# Designing a minibinder for a GntR-type helix-turn-helix protein

The surface this binder covers is a patchwork of helices and loops, with aromatic and aliphatic side chains set among polar and charged ones. It belongs to the target, an HTH gntR-type domain-containing protein from Micromonosporaceae. The 90-residue binder meets it with helices 1 and 3.

Target sequence: MESTSACEGFRVGYRGPLWRSIREDLRHKISVGTYPPGTKIPSTRELADHYETSPVTVRRAIDTMIELGELVGRQGIGVFVPGADESSPR

Starting binder: PPPPTPEELDDMLTELINAVHLMAKRGASVEAIGEVGQRALGVAPKVPDGLELLRALFQVVQKRWPDDPELQRLSRRMIAEIERAMRAMQ

Backbone model:
Amino acid sequence: MESTSACEGFRVGYRGPLWRSIREDLRHKISVGTYPPGTKIPSTRELADHYETSPVTVRRAIDTMIELGELVGRQGIGVFVPGADESSPR
Amino acid sequence: PPPPTPEELDDMLTELINAVHLMAKRGASVEAIGEVGQRALGVAPKVPDGLELLRALFQVVQKRWPDDPELQRLSRRMIAEIERAMRAMQ
Repeated sequence: MESTSACEGFRVGYRGPLWRSIREDLRHKISVGTYPPGTKIPSTRELADHYETSPVTVRRAIDTMIELGELVGRQGIGVFVPGADESSPR
Repeated sequence: PPPPTPEELDDMLTELINAVHLMAKRGASVEAIGEVGQRALGVAPKVPDGLELLRALFQVVQKRWPDDPELQRLSRRMIAEIERAMRAMQ
């Protein structure tokens, strides 16, 4: 194994994907319709379990996407994919 | 070798944060978790908002495992050290 193995050497196997990789995977799932416009994505805890990572890392990916307008946070309700009118027509 | 780039430092911190969380979830010893937490504390000041991210990690650990006295003690110690480091940067 190459590249990012440096952190794998300590206690091995307890690394998860980088927050940028989570962001790219979420973008992909939105683009292919796994998370349709106007729908809620899974919670931060559910995503952390899925990606085998910490909720801090997932929240970081989500917060950058909200800042960019790719997701919409609704306090106490969840995080949503923008509706067709909110993101881009087509 | 050249010093790590800002992106490499961010990646290192993310991997260490994920490792702490996954080790706690999988029942690793508090000694092992603490060693990884200490490595993360060495990296966090070099990452924008890195100390805040690391503090958030241990706050998540406290909320996720409120009845684990060893994790609670570790998390309190780490948060105190993180907050001391934050003040030292002022």

All structures and binding outcomes here are computed; none is measured. Each trial makes one substitution in the parent sequence, the best binder so far, and is compared with it. The parent changes only where stated.

## Trial 1

Problem: Evaluate the effect of L57F on predicted affinity for the target.

Solution: Predicted affinity decreases sharply. Binder L57, in helix 3, only grazes target V56, yet phenylalanine leaves the binder without a reliable pose. The ring may be too bulky, though so slight a contact explains little.

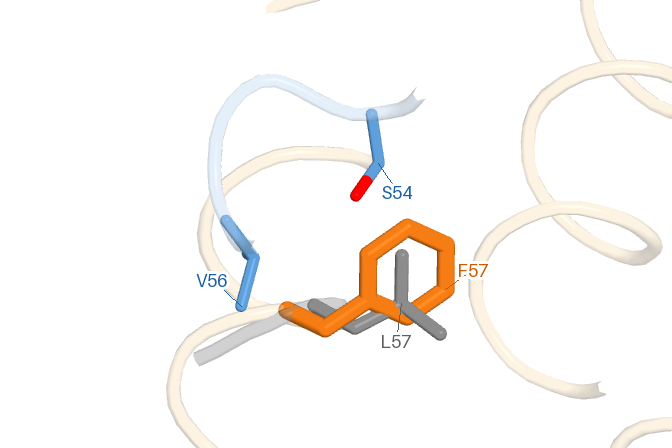
L57F overlaid on the parent pose near target S54 and V56, with the old side chain gray, the new orange and target residues blue. The close-ups each come from a single predicted structure, whose polar contacts are dashed; only those that persist from model to model count as bonds in the text.

## Trial 2

Problem: Determine whether predicted binding rises after A19R.

Solution: No, the prediction stays flat. Binder A19, in helix 1, rests against target F10 and Y14, while arginine finds no lasting partner. That small hydrophobic contact appears dispensable.

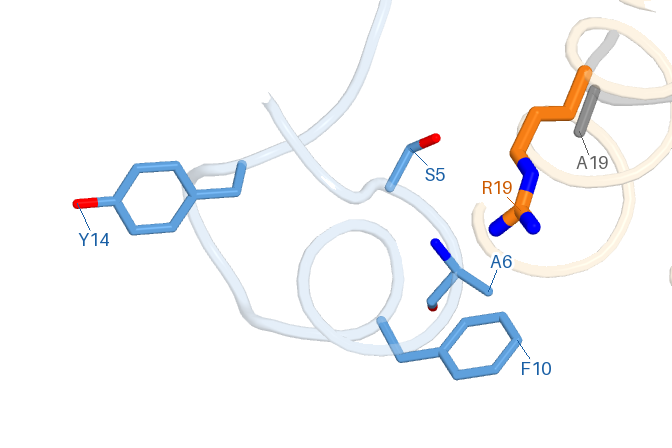
A19R with target S5, A6, F10 and Y14.

## Trial 3

Problem: Is the binder expected to bind better or worse after D10Y?

Solution: Far worse, by prediction. Binder D10, in helix 1, hydrogen-bonds to target W19 and forms a salt bridge with target R60. Tyrosine yields no dependable pose, probably because a large neutral ring cannot replace a compact carboxylate.

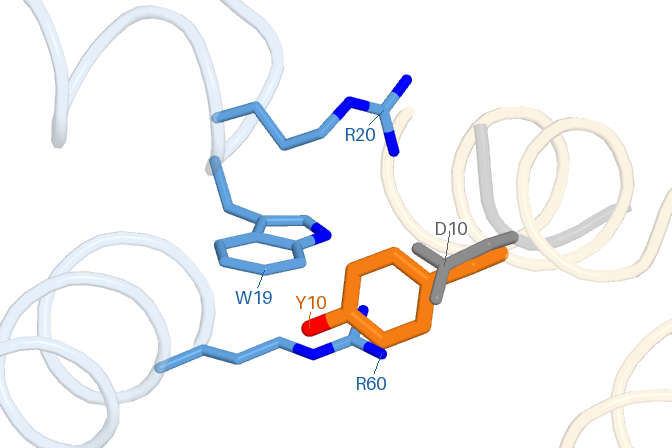
D10Y overlaid on the parent pose, with target W19, R20 and R60.

## Trial 4

Problem: Pick the word for the L53E variant's predicted binding: stronger or weaker?

Solution: Weaker, as modelled. Binder L53, in helix 3, lies against target V56 and R60. Glutamate could in principle pair with that arginine, but the binder's placement becomes uncertain. The site seems to prefer nonpolar contact with the valine and the arginine's carbon chain.

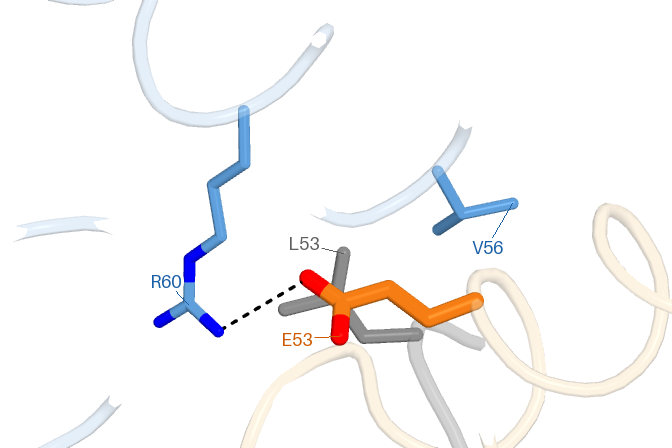
L53E with target V56 and R60.

## Trial 5

Problem: What does L53F do to predicted binding?

Solution: Nothing notable; predicted binding holds steady. Phenylalanine keeps the contacts with target V56 and R60 and adds T57, while binder D10 gains a salt bridge to target R20. However, binder I17 leaves target V56, and binder N18 loses its hydrogen bonds to target S54. Gains and losses may cancel.

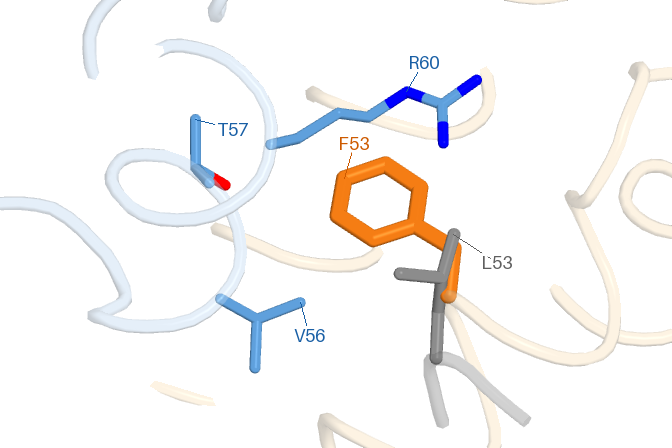
L53F with target V56, T57 and R60.

## Trial 6

Problem: Evaluate the effect of H21Y on computed affinity.

Solution: Computed affinity increases, and H21Y enters the parent sequence. At this helix 1 position, both rings lie against target S54 and P55. The larger tyrosine may cover the proline better, as aromatic rings often stack well on proline, but the unchanged partners leave the cause open.

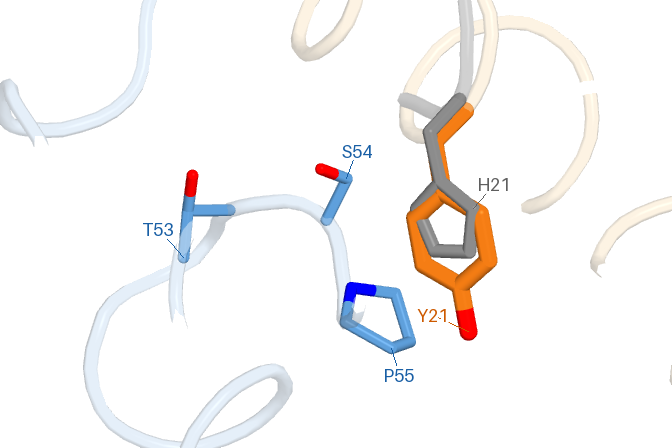
H21Y with target T53, S54 and P55.

## Trial 7

Problem: Determine whether modelled binding rises after V36A.

Solution: No, modelled binding stays level. Binder position 36 is in helix 2, where neither valine nor alanine makes steady contact with the target, so trimming it plausibly matters little.

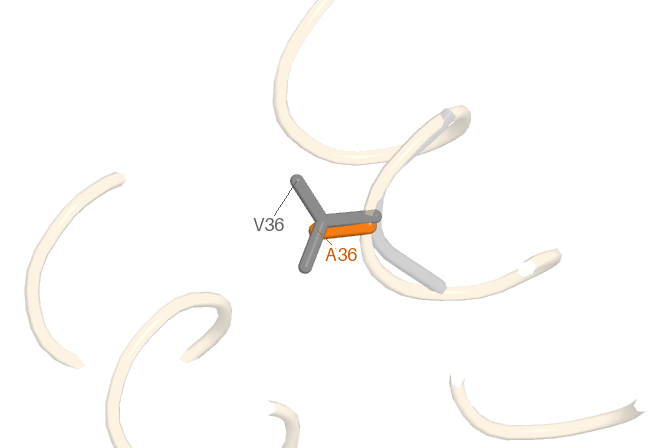
V36A, with the parent overlaid on the new pose and no target residue close enough to draw.

## Trial 8

Problem: Would predicted binding be better or worse after N18Q?

Solution: Worse, according to the prediction. Binder N18, in helix 1, hydrogen-bonds to target T53, S54 and T57 and to the S54 backbone. Of these partners glutamine keeps only T53, and binder L22 loses contact with target Y14. The amide is the same, so the extra methylene probably pushes it out of register.

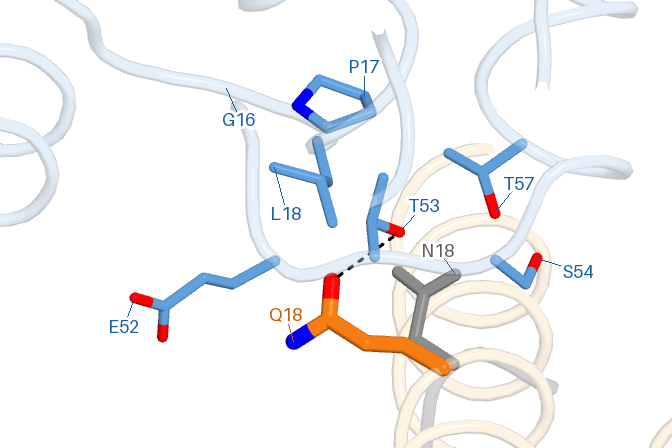
N18Q with nearby target residues, including T53, S54 and T57.

## Trial 9

Problem: Is the I17K variant's expected binding stronger or weaker?

Solution: It is expected to be much weaker. Binder I17, in helix 1, makes hydrophobic contact with target V56, and lysine gives no trustworthy pose. A likely cost is placing a positive charge against the valine and near target R60.

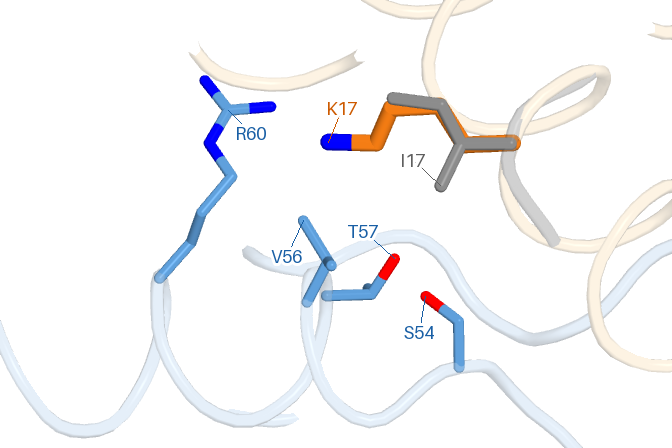
I17K overlaid on the parent pose, with target S54, V56, T57 and R60.

## Trial 10

Problem: What does K25W do to modelled binding?

Solution: It weakens modelled binding. Binder K25, in helix 1, forms a salt bridge with target D49, which tryptophan merely brushes. Binder L22 also comes away from target Y14. Hydrophobic bulk seems a poor replacement for this charge pair.

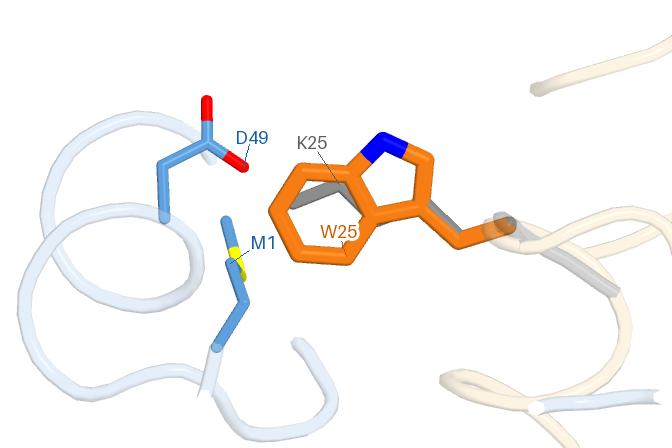
K25W with target M1 and D49, the parent overlaid on the new pose.

## Trial 11

Problem: Evaluate the effect of Y21V on predicted affinity.

Solution: Predicted affinity drops steeply. Binder Y21 covers target S54 and P55, whereas the valine variant cannot be placed reliably. Since histidine and tyrosine both make this contact, short, branched valine probably lacks the reach and flat face that a ring supplies.

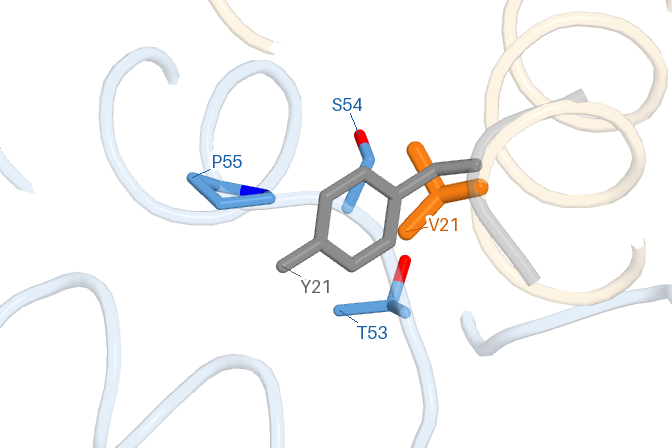
Y21V overlaid on the parent pose, with target T53, S54 and P55.

## Trial 12

Problem: Determine whether computed binding rises after R64F.

Solution: No, computed binding is about the same. Binder R64, in helix 3, touches target R45 despite their shared positive charge. Phenylalanine removes that pairing, keeps the contact and also reaches target P55. The repulsion may cost little to begin with, perhaps because solvent screens it.

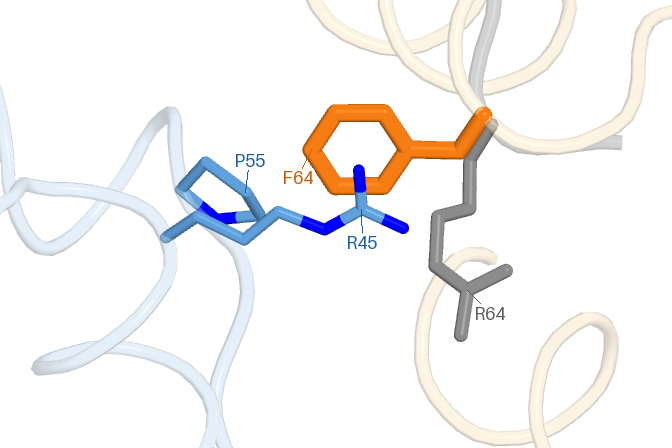
R64F with target R45 and P55.

## Trial 13

Problem: Is the binder predicted to bind better or worse after I17Y?

Solution: Neither; the prediction is similar. Tyrosine rests on target V56 as isoleucine does, and binder L57 now settles against that valine too. Taken with I17K, this suggests that the position tolerates bulk far more readily than positive charge.

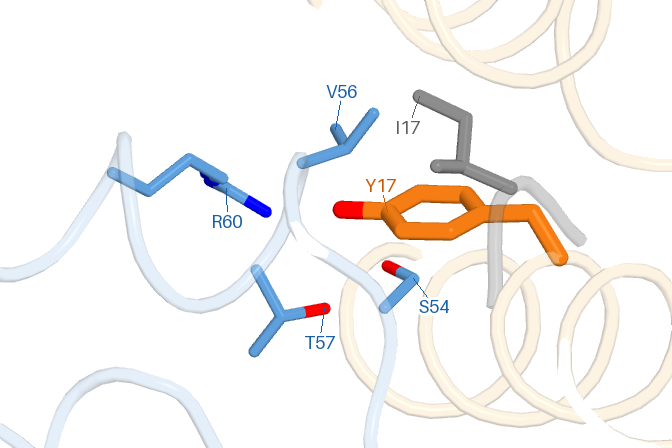
I17Y with target S54, V56, T57 and R60.

## Trial 14

Problem: Pick the word for the T14D variant's modelled binding: stronger or weaker?

Solution: Stronger, as modelled, and T14D joins H21Y in the parent sequence. Binder T14, in helix 1, touches target L18 and hydrogen-bonds to target R60. Aspartate gives up that bond but stays against target L18, adds contact with W19, and hydrogen-bonds to target T57 and the W19 backbone.

Binder D10 also gains a salt bridge to target R20, and binder N18 a hydrogen bond to the backbone of target P17. Carboxylates readily accept hydrogen bonds from backbone NH groups at the start of a helix, where target W19 sits, which may explain the gain.

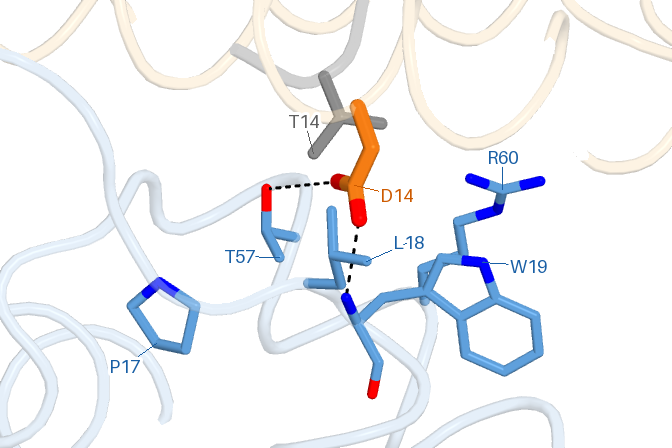
T14D with target P17, L18, W19, T57 and R60.

## Trial 15

Problem: What does N18Y do to predicted binding?

Solution: It greatly weakens predicted binding. In this parent, binder N18 hydrogen-bonds to target T53, S54 and T57 and the backbones of target P17 and S54. No convincing pose emerges with tyrosine. Like glutamine, it is probably too large for this polar niche, and it also lacks the amide.

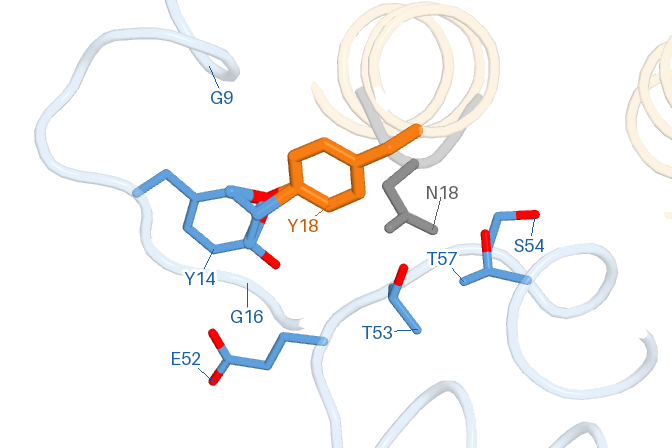
N18Y overlaid on the parent pose, with target residues including Y14, T53, S54 and T57.

## Trial 16

Problem: Evaluate the effect of D10E on expected affinity.

Solution: Expected affinity decreases greatly. Binder D10 hydrogen-bonds to target W19 and pairs with target R20 and R60. Of these, glutamate retains only R20, and it touches target P17 as the pose shifts.

Binder D11 trades target L18 and R20 for P17, while binder D14 stops packing against target W19 and gains a hydrogen bond to the target L18 backbone. The charge is unchanged, so side-chain length appears critical.

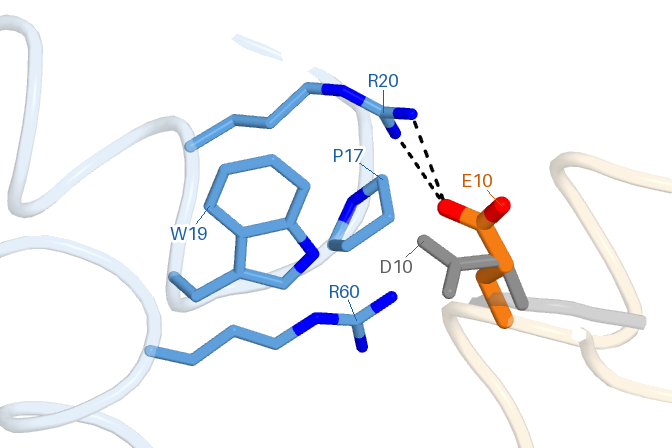
D10E with target P17, W19, R20 and R60.

## Trial 17

Problem: Determine whether predicted binding rises after E15R.

Solution: Yes, predicted binding rises, and E15R is carried into the parent sequence. Binder E15, in helix 1, pairs with target R15 in the starting design, but in this parent it only touches target F10. Arginine lies against target L18 instead. Meanwhile, binder N18 gains contact with target Y14 and loses its bond to the target P17 backbone.

No new salt bridge appears. Better packing may be responsible, though the contacts do not settle it.

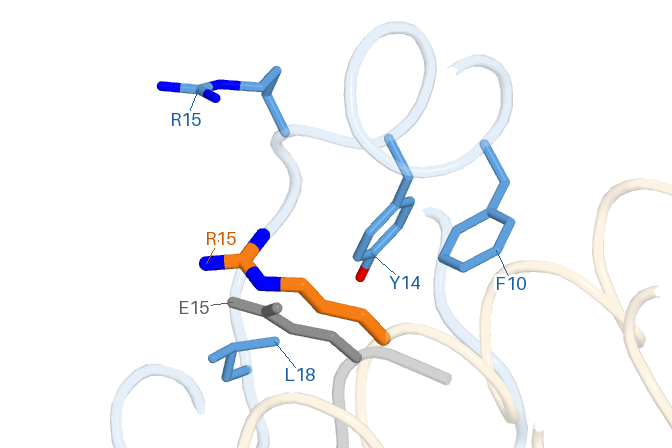
Binder E15R with target F10, Y14, R15 and L18.

## Trial 18

Problem: Would computed binding be better or worse after E35A?

Solution: Neither; computed binding is similar. Binder position 35 makes no lasting target contact as glutamate or alanine. As with V36A, this fits helix 2 lying outside the interface.

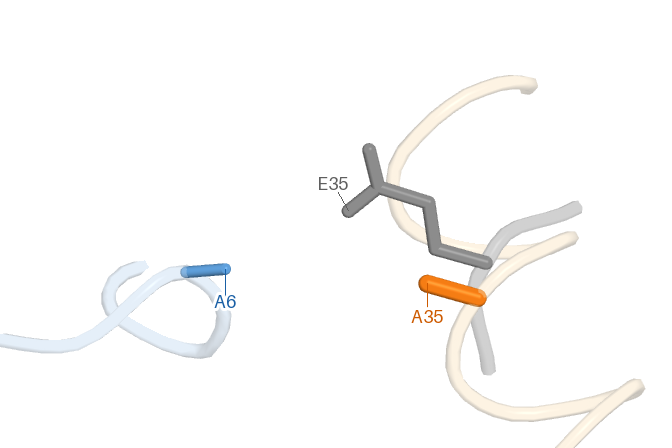
E35A with target A6.

## Trial 19

Problem: Is the A19Y variant's predicted binding stronger or weaker?

Solution: Neither; the predictions are about equal. Binder A19 has no steady target partner in this parent, while tyrosine reaches target G13 and Y14. Together with A19R, this suggests that contacts made from this position contribute little.

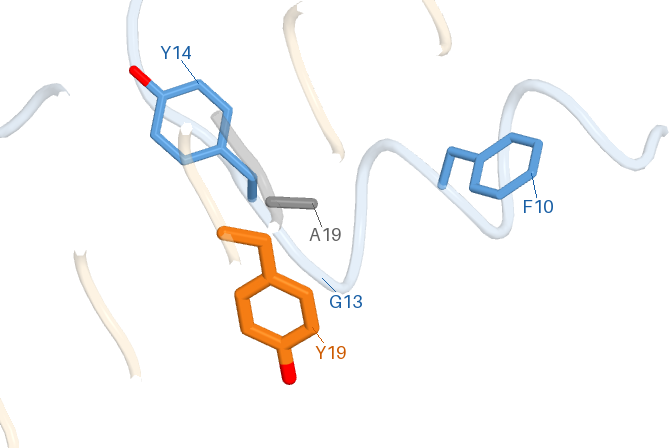
A19Y with target F10, G13 and Y14.

## The resulting design

The best design carries T14D, E15R and H21Y, all in helix 1. It is predicted to bind far better than the starting binder, and its interface is modelled with confidence.

Final binder: PPPPTPEELDDMLDRLINAVYLMAKRGASVEAIGEVGQRALGVAPKVPDGLELLRALFQVVQKRWPDDPELQRLSRRMIAEIERAMRAMQ

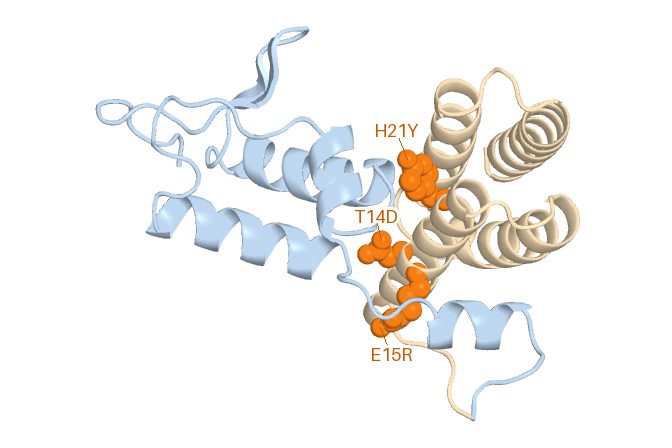
The whole final complex, with the target pale blue, the binder pale orange and the side chains changed by T14D, E15R and H21Y as orange spheres.

## What this target wants from a binder

The predictions favor an interface carried mainly by helix 1, with short polar side chains placed precisely. They prefer aspartate at binder position 10, facing target W19 and R60, and at 14, facing target T57 and the W19 backbone. At binder position 18 they prefer asparagine, among target T53, S54 and T57.

Around these, they favor a ring at binder position 21 over target S54 and P55, with tyrosine the best tried. They also favor arginine at binder position 15 against target L18, and lysine at 25 opposite target D49. Binder positions 17 and 53 suit uncharged, largely hydrophobic side chains, aliphatic or aromatic, near target V56 and R60. The substitutions tried at binder positions 19, 35, 36 and 64 make little predicted difference.

In the binder, the predictions argue against lengthening D10 or N18 by even one methylene, placing lysine at 17 or glutamate at 53, shrinking 21 to valine, and introducing tryptophan at 25 or phenylalanine at 57.